# Fitting a helical minibinder to ribosomal protein eL33

A surface that mixes arginines with exposed aliphatic side chains poses two chemical problems at once. The charged groups need water or polar partners, while the greasy patches beside them are best covered closely. The target here, large ribosomal subunit protein eL33 from a Candidatus Bathyarchaeota archaeon, presented such a surface to a 93-residue minibinder.

Target sequence: MRQTSNPSLDEAELKKMKVSELRRLAEELGIESPSKKLKAQLITDILQKQKPPEELVKKRVEPKIEKIVGTILNFKTGMHRQEHHHILIGLPNVDNAESASRYIGRRAVWTSKTGKRIVGRIISVHGRNGTLLGRFRRGLPGQALGSNVEIL

Starting binder: DRRLRKLYRKMKKFYKEAKSIKDFREMKRLIKKLIDVFSDYEDFVDEEITNEFYSFLRNFYLSDKDNYEYFYKEKKYLIKLLLLIIEYVERLQ

Predicted complex (target, then binder):
Amino acid sequence: MRQTSNPSLDEAELKKMKVSELRRLAEELGIESPSKKLKAQLITDILQKQKPPEELVKKRVEPKIEKIVGTILNFKTGMHRQEHHHILIGLPNVDNAESASRYIGRRAVWTSKTGKRIVGRIISVHGRNGTLLGRFRRGLPGQALGSNVEIL
Amino acid sequence: DRRLRKLYRKMKKFYKEAKSIKDFREMKRLIKKLIDVFSDYEDFVDEEITNEFYSFLRNFYLSDKDNYEYFYKEKKYLIKLLLLIIEYVERLQ
């Protein structure tokens, strides 16, 4: 008789286990082809088998980071024309550096009137009032000033 | 492939430079160069590596730049991040 109260292992405990141990556990849980899976995939599959999908979704759903529309405030210019790669961006309701800092690493996308997209990232905070510094893969044209930018 | 070898060489150069930095000013200069290179090759690294890189940048931004204890902590973190990227790229070659 196998106990119905077998303890569920959390992610930290599973990460401490050897891959061979994880494969054995996956076989006991009925997970397919455990010998062909990486450690990270094994851990994910085991966690799913230990919990009902409905409860996992309801209790542990993290909201997706919603798109935010910001405004191109200015180009952070030096003496070089290439400085149009670095762009100051304002977001609604972001008015201090600490709140702004959580956007570091997010993608920024500027779309021209003709539909051309230029992609960048938030790399830093500028000043104390919540202004973001973005770096774009291409320099933005001057007409981007004052236009919208999507933060993903 | 050729782009991976180029990324590998750049990351090893950054790793050597990181070991010799002496203050936050030098670290900031290295980080700016690293951002430029990482942005050009981001498609080659997986999302976990990318998340570690930007997590480092967020922590670096918030660290107390007037405290040398934080300098050595951030330097250790930068070096570990560079090694992580180097090891990842080695596995792909």

Structures and binding outcomes alike were computed predictions, and nothing was measured. Each trial made one swap in the template, meaning the best design up to that point.

## Helices 2 and 3 against the target's isoleucines

The first trial was R58→I, on binder helix 3. The arginine lay against target R102 and I104 and hydrogen-bonded to the I104 backbone. Judged against the template, the variant's predicted hold was looser. It had no reliable docked position, perhaps because isoleucine could not supply that hydrogen bond.

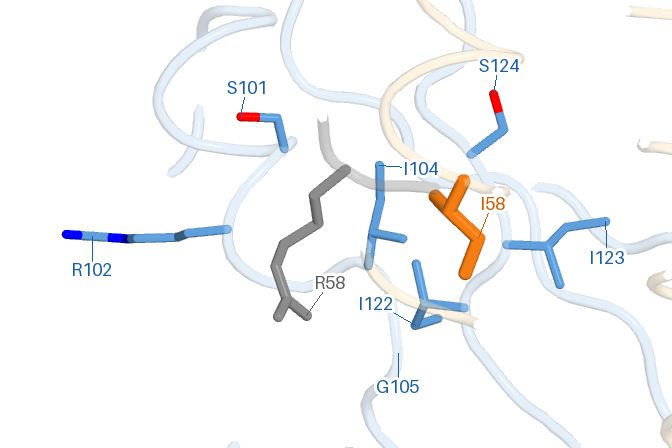
R58→I laid onto the earlier pose, with the old side chain gray, the new one orange, and target residues including R102 and I104 blue. In every panel, a dashed line is a polar contact in that particular model; the discussion ignores those that don't recur across predictions.

R58→N put a short amide in place of the same arginine beside target R102 and I104. Predicted affinity stood below the template's. The placement was again uncertain, suggesting that a hydrogen-bond donor without arginine's reach or charge was not enough.

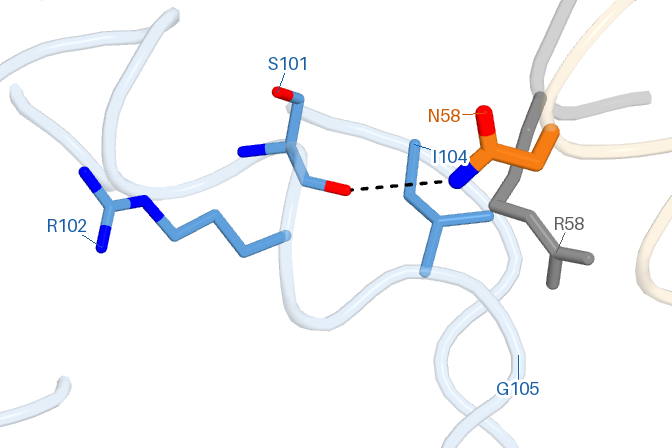
R58→N beside target S101, R102, I104 and G105.

On helix 2, I35→D replaced a side chain that only grazed target I123. In modelled binding, the variant underperformed the template, and no convincing complex emerged. A carboxylate may have been costly beside that hydrocarbon, and aspartate is also a poor helix former.

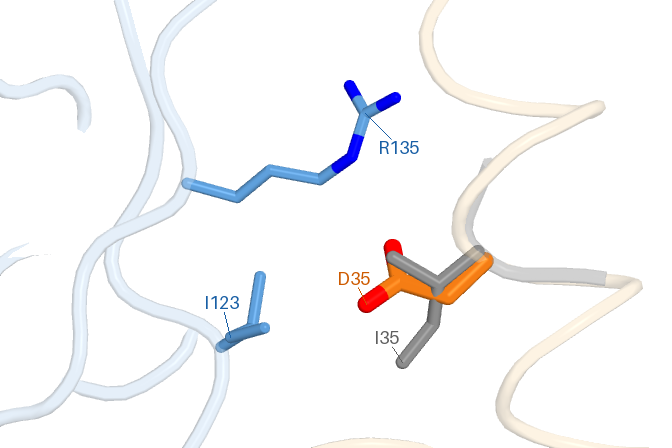
I35→D laid onto the earlier pose, near target I123 and R135.

Y54→K removed a helix 3 ring that rested on target G105 and R121. The swap undermined the predicted interaction and left the docking unresolved. Glycine exposes backbone that a flat ring can cover, whereas lysine probably covered it poorly and brought positive charge toward an arginine.

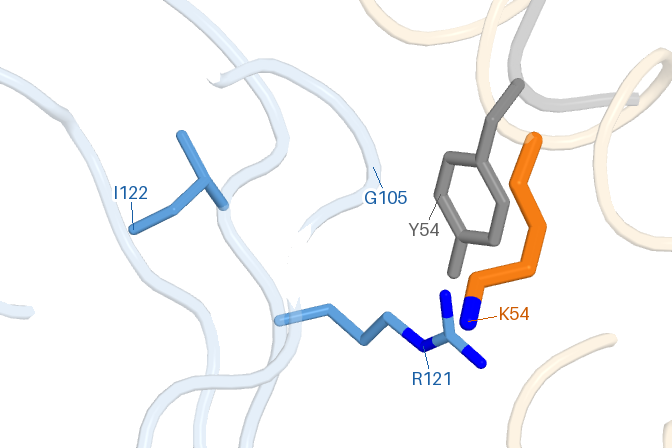
Y54→K laid onto the earlier pose, near target G105 and R121.

R58→W set a large aromatic where arginine met target R102 and I104. The computed hold was looser than the template's, with no dependable pose. Since branched, polar and aromatic replacements had all lost ground, arginine's combination of length, flexibility and a hydrogen-bonding tip seemed to matter.

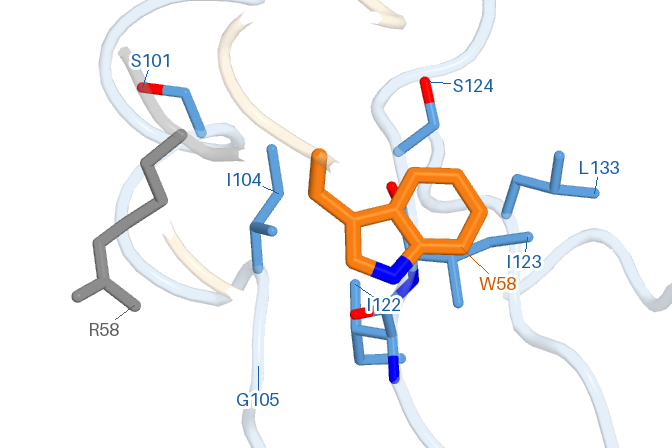
R58→W laid onto the earlier pose, near target I104, G105 and I123.

L57→I changed the branching of a helix 3 residue packed against target I104. Predicted affinity rose above the template's, and this variant became the new template. The binder shifted, with its I57 still on target I104. The contact alone did not explain the gain, though branching nearer the backbone may have given a closer fit.

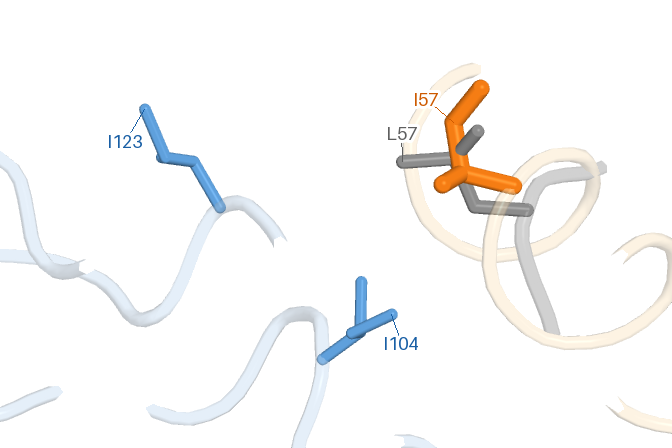
L57→I near target I104 and I123, with the old binder laid onto the new pose.

One helical turn along, Y61→I replaced a ring that now covered target I104 and V125. The variant's modelled binding fell short of the template's. In a shifted pose, the isoleucine met target S101 instead, so it was probably too short to span the two hydrophobic residues.

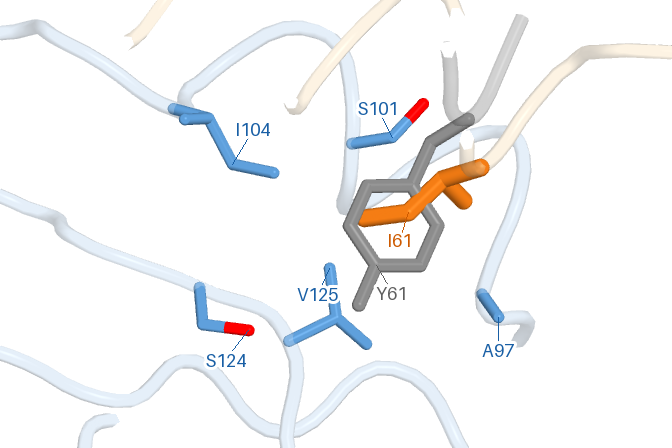
Y61→I with target S101, I104 and V125.

## The arginine-rich strands and the rim

E47→N, on helix 3, removed a carboxylate that formed salt bridges with target R107 and R121. The predicted interaction was weakened. The binder moved and the asparagine found no lasting partner, consistent with its having neither the charge nor the length to join those arginines.

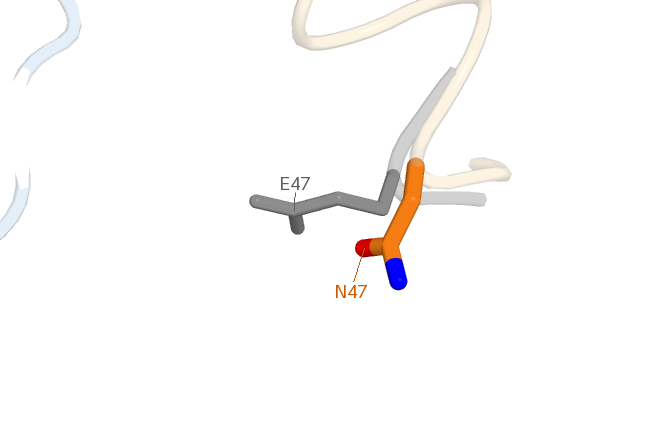
E47→N, with the old binder laid onto the new pose.

S39→M lengthened a small helix 2 residue that sat against target I123. Compared with the template, the predicted hold was far looser. Methionine reached target R121 and R135, and binder D36 gained a backbone hydrogen bond to R135, but in the shifted pose binder Y54 left target I123. The long side chain may have forced a poorer seating despite the added contacts.

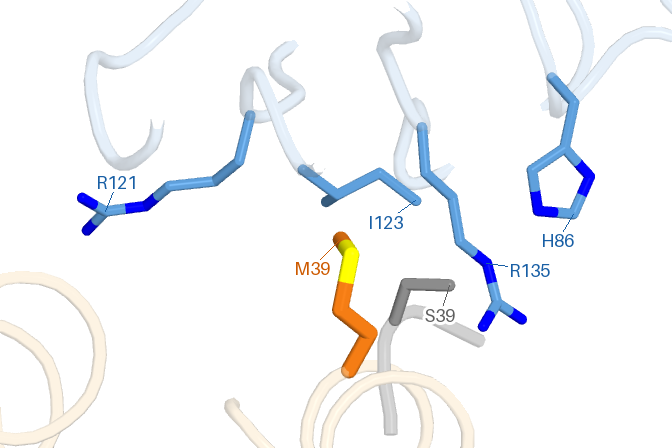
S39→M among target H86, R121, I123 and R135.

L62→E put an acid on helix 3 where leucine leaned on target E98. Computed affinity dropped below the template's. The glutamate only brushed target S101 and R102, so packing had apparently been given up without a salt bridge in return, possibly with repulsion from target E98.

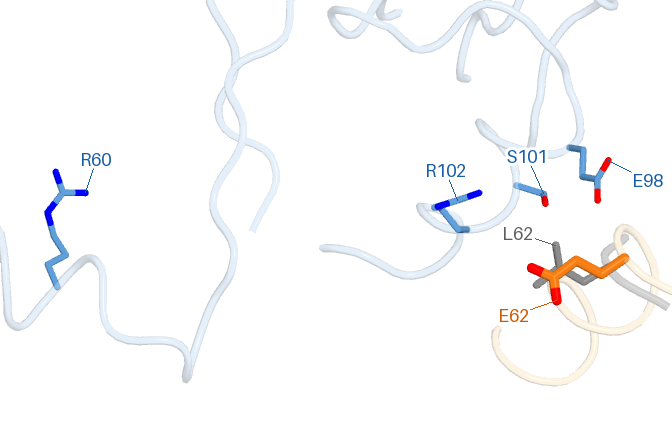
L62→E with target E98, S101 and R102.

On helix 4, L84→M altered a residue in glancing contact with target P7. Predicted binding roughly paralleled that of the template, which was kept. The pose moved and methionine made no persistent contact, suggesting that this position contributed little to the interface.

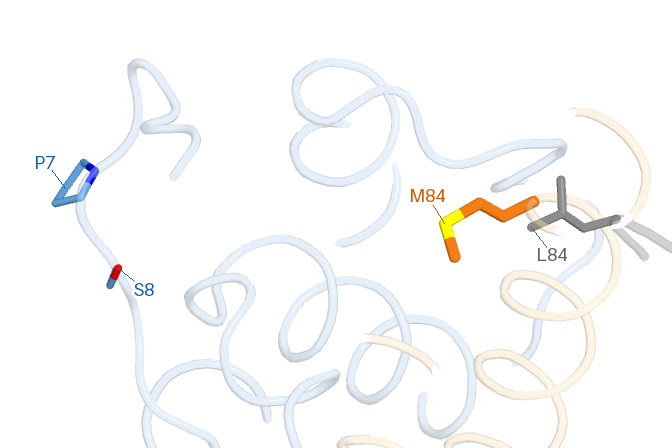
L84→M near target P7 and S8.

E47→Q kept the length of the glutamate that bridged target R107 and R121, but neutralized it. The modelled interaction was undermined. The binder shifted, and glutamine merely skimmed target R121. Taken with the asparagine result, this pointed to charge as the property that mattered in that template.

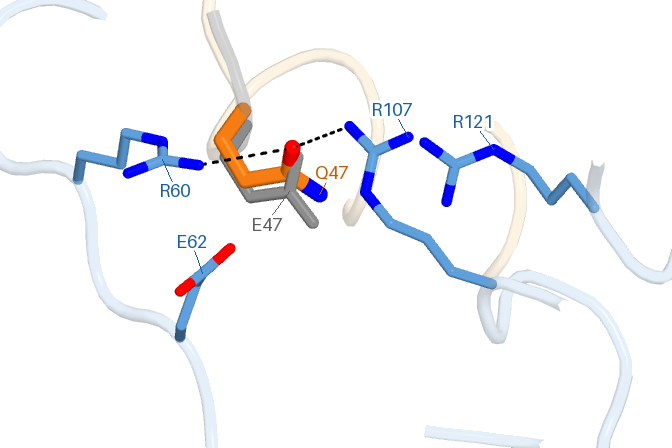
E47→Q near target R107 and R121, with the old binder laid onto the new pose.

E74→K reversed a charge on helix 4 that lightly touched target L56. The predicted hold was neither appreciably firmer nor looser, and the template stayed. Lysine had no stable contact, although the altered pose brought binder L62 onto target R102. Presumably neither charge had much to offer a leucine.

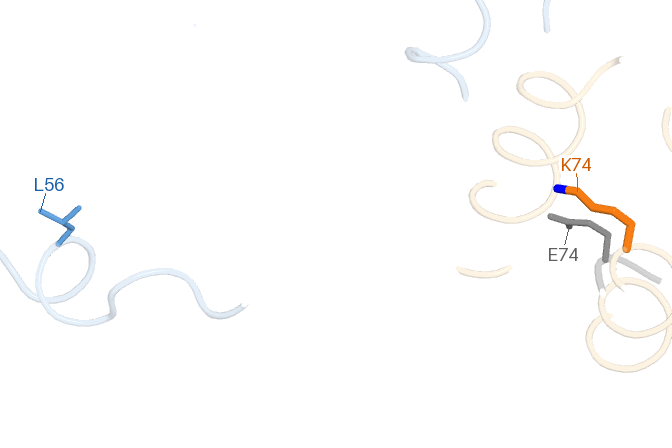
E74→K beside target L56.

S39→V exchanged the serine on target I123 for a compact, branched hydrophobe. Predicted affinity stood above the template's, and the swap was carried forward with L57→I. In the new pose, valine nestled against target R121 and R135 and made a backbone hydrogen bond to R137. Binder D36 gained a hydrogen bond to target H86 and a salt bridge to R135, and binder E42 paired with target R137. Valine probably fitted the arginines' aliphatic stems while letting the acids approach their tips. Binder Y54 left target I123 here too, so that loss alone was unlikely to explain the methionine result.

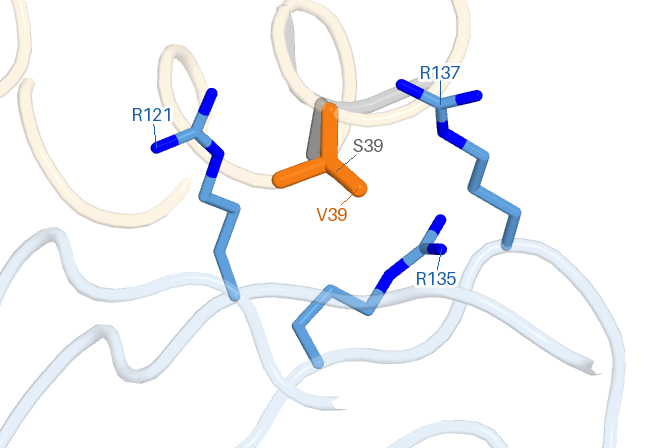
S39→V with target R121, R135 and R137, the old binder laid onto the new pose.

T50→W enlarged a helix 3 residue that just reached target R121. The variant's computed binding underperformed the template by a wide margin, and no trustworthy pose remained. Tryptophan can stack on arginine, but there was probably no room for it here.

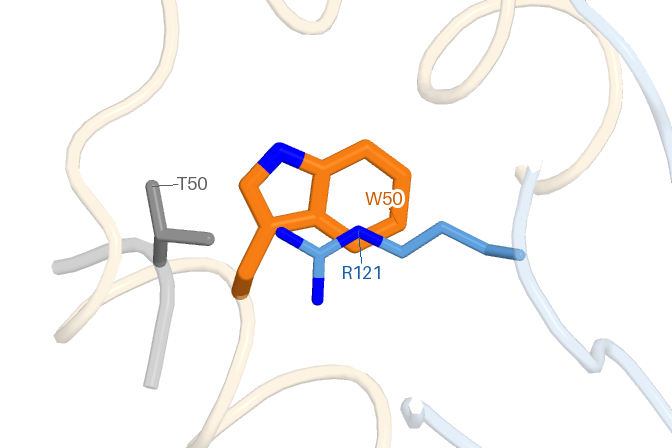
T50→W beside target R121.

V39→Y replaced the valine lodged against target R121 and R135 and backbone-bonded to R137. The predicted interaction was severely weakened. Tyrosine still contacted target R121 and R135 and hydrogen-bonded to the R135 backbone, but the binder moved: its D36 lost the bond to target H86, its E42 the bridge to R137, and its Y61 the packing on V125. As with methionine, bulk here seemed to cost contacts elsewhere.

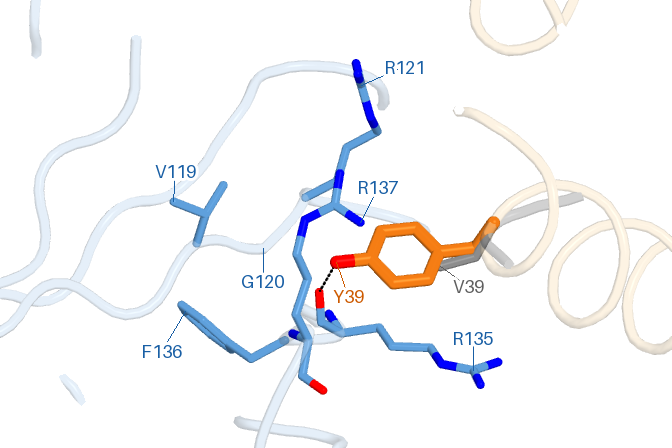
V39→Y near target R121, R135 and R137, with the old binder laid onto the new pose.

E74→F put a ring on helix 4 in place of a glutamate that by now had no regular target partner. Judged against the template, the predicted hold was far firmer, and the swap was kept. Phenylalanine settled on target L56 as the pose adjusted. Covering that leucine plausibly gave helix 4 a hydrophobic anchor, outweighing the lost salt bridge between binder E42 and target R137.

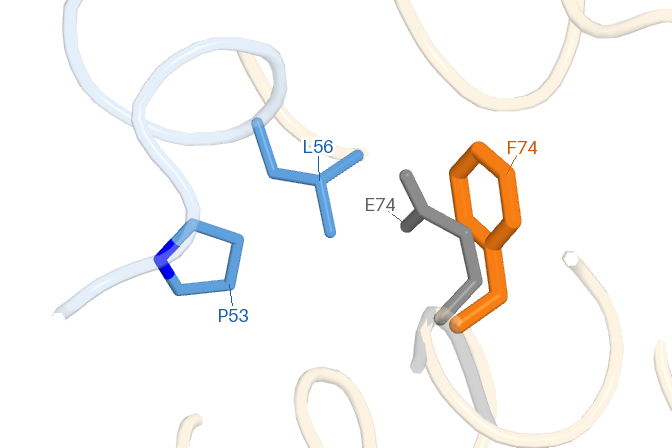
E74→F with target P53 and L56.

## The interface as a whole

The best design combined L57→I, S39→V and E74→F. Its predicted binding was far better than the starting binder's, and its interface was modelled with confidence.

Final binder: DRRLRKLYRKMKKFYKEAKSIKDFREMKRLIKKLIDVFVDYEDFVDEEITNEFYSFIRNFYLSDKDNYEYFYKFKKYLIKLLLLIIEYVERLQ

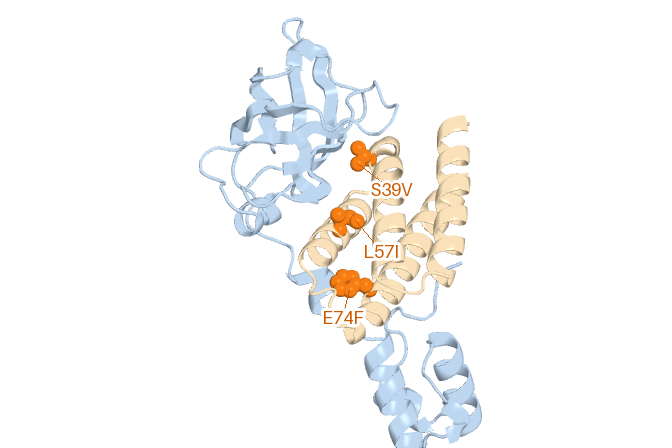
The final complex, with the target pale blue, the binder pale orange, and side chains that differ from the start as orange spheres.

On helix 2, the predictions favored acids around a compact hydrophobic center. Binder I35 lay on target I123 and binder V39 on target R121 and R135. Among the binder's acids, D36 and D40 paired with target R135, D43 with R137, and E42 with R107 and R121, though none of these was varied. Glutamate was also preferred to either amide at binder position 47 when tested, although its salt bridges were absent from the final pose.

On helix 3, they favored keeping tyrosine at 54, over target G105 and R121, arginine at 58, against I104, and tyrosine at 61, across S101, I104 and V125. Isoleucine was preferred to leucine at binder position 57, even though it was not among the final contacts. On helix 4, they favored phenylalanine over either charge at 74, covering target L56, while binder N59 also engaged that leucine and binder Y77 met target V57.

The predictions argued against bulky side chains at binder positions 39 and 50, and against charges in place of the packing residues at 35, 54 and 62. Overall, they favored a binder that met the target's arginines with carboxylates and covered its hydrophobic patches with side chains sized to fit.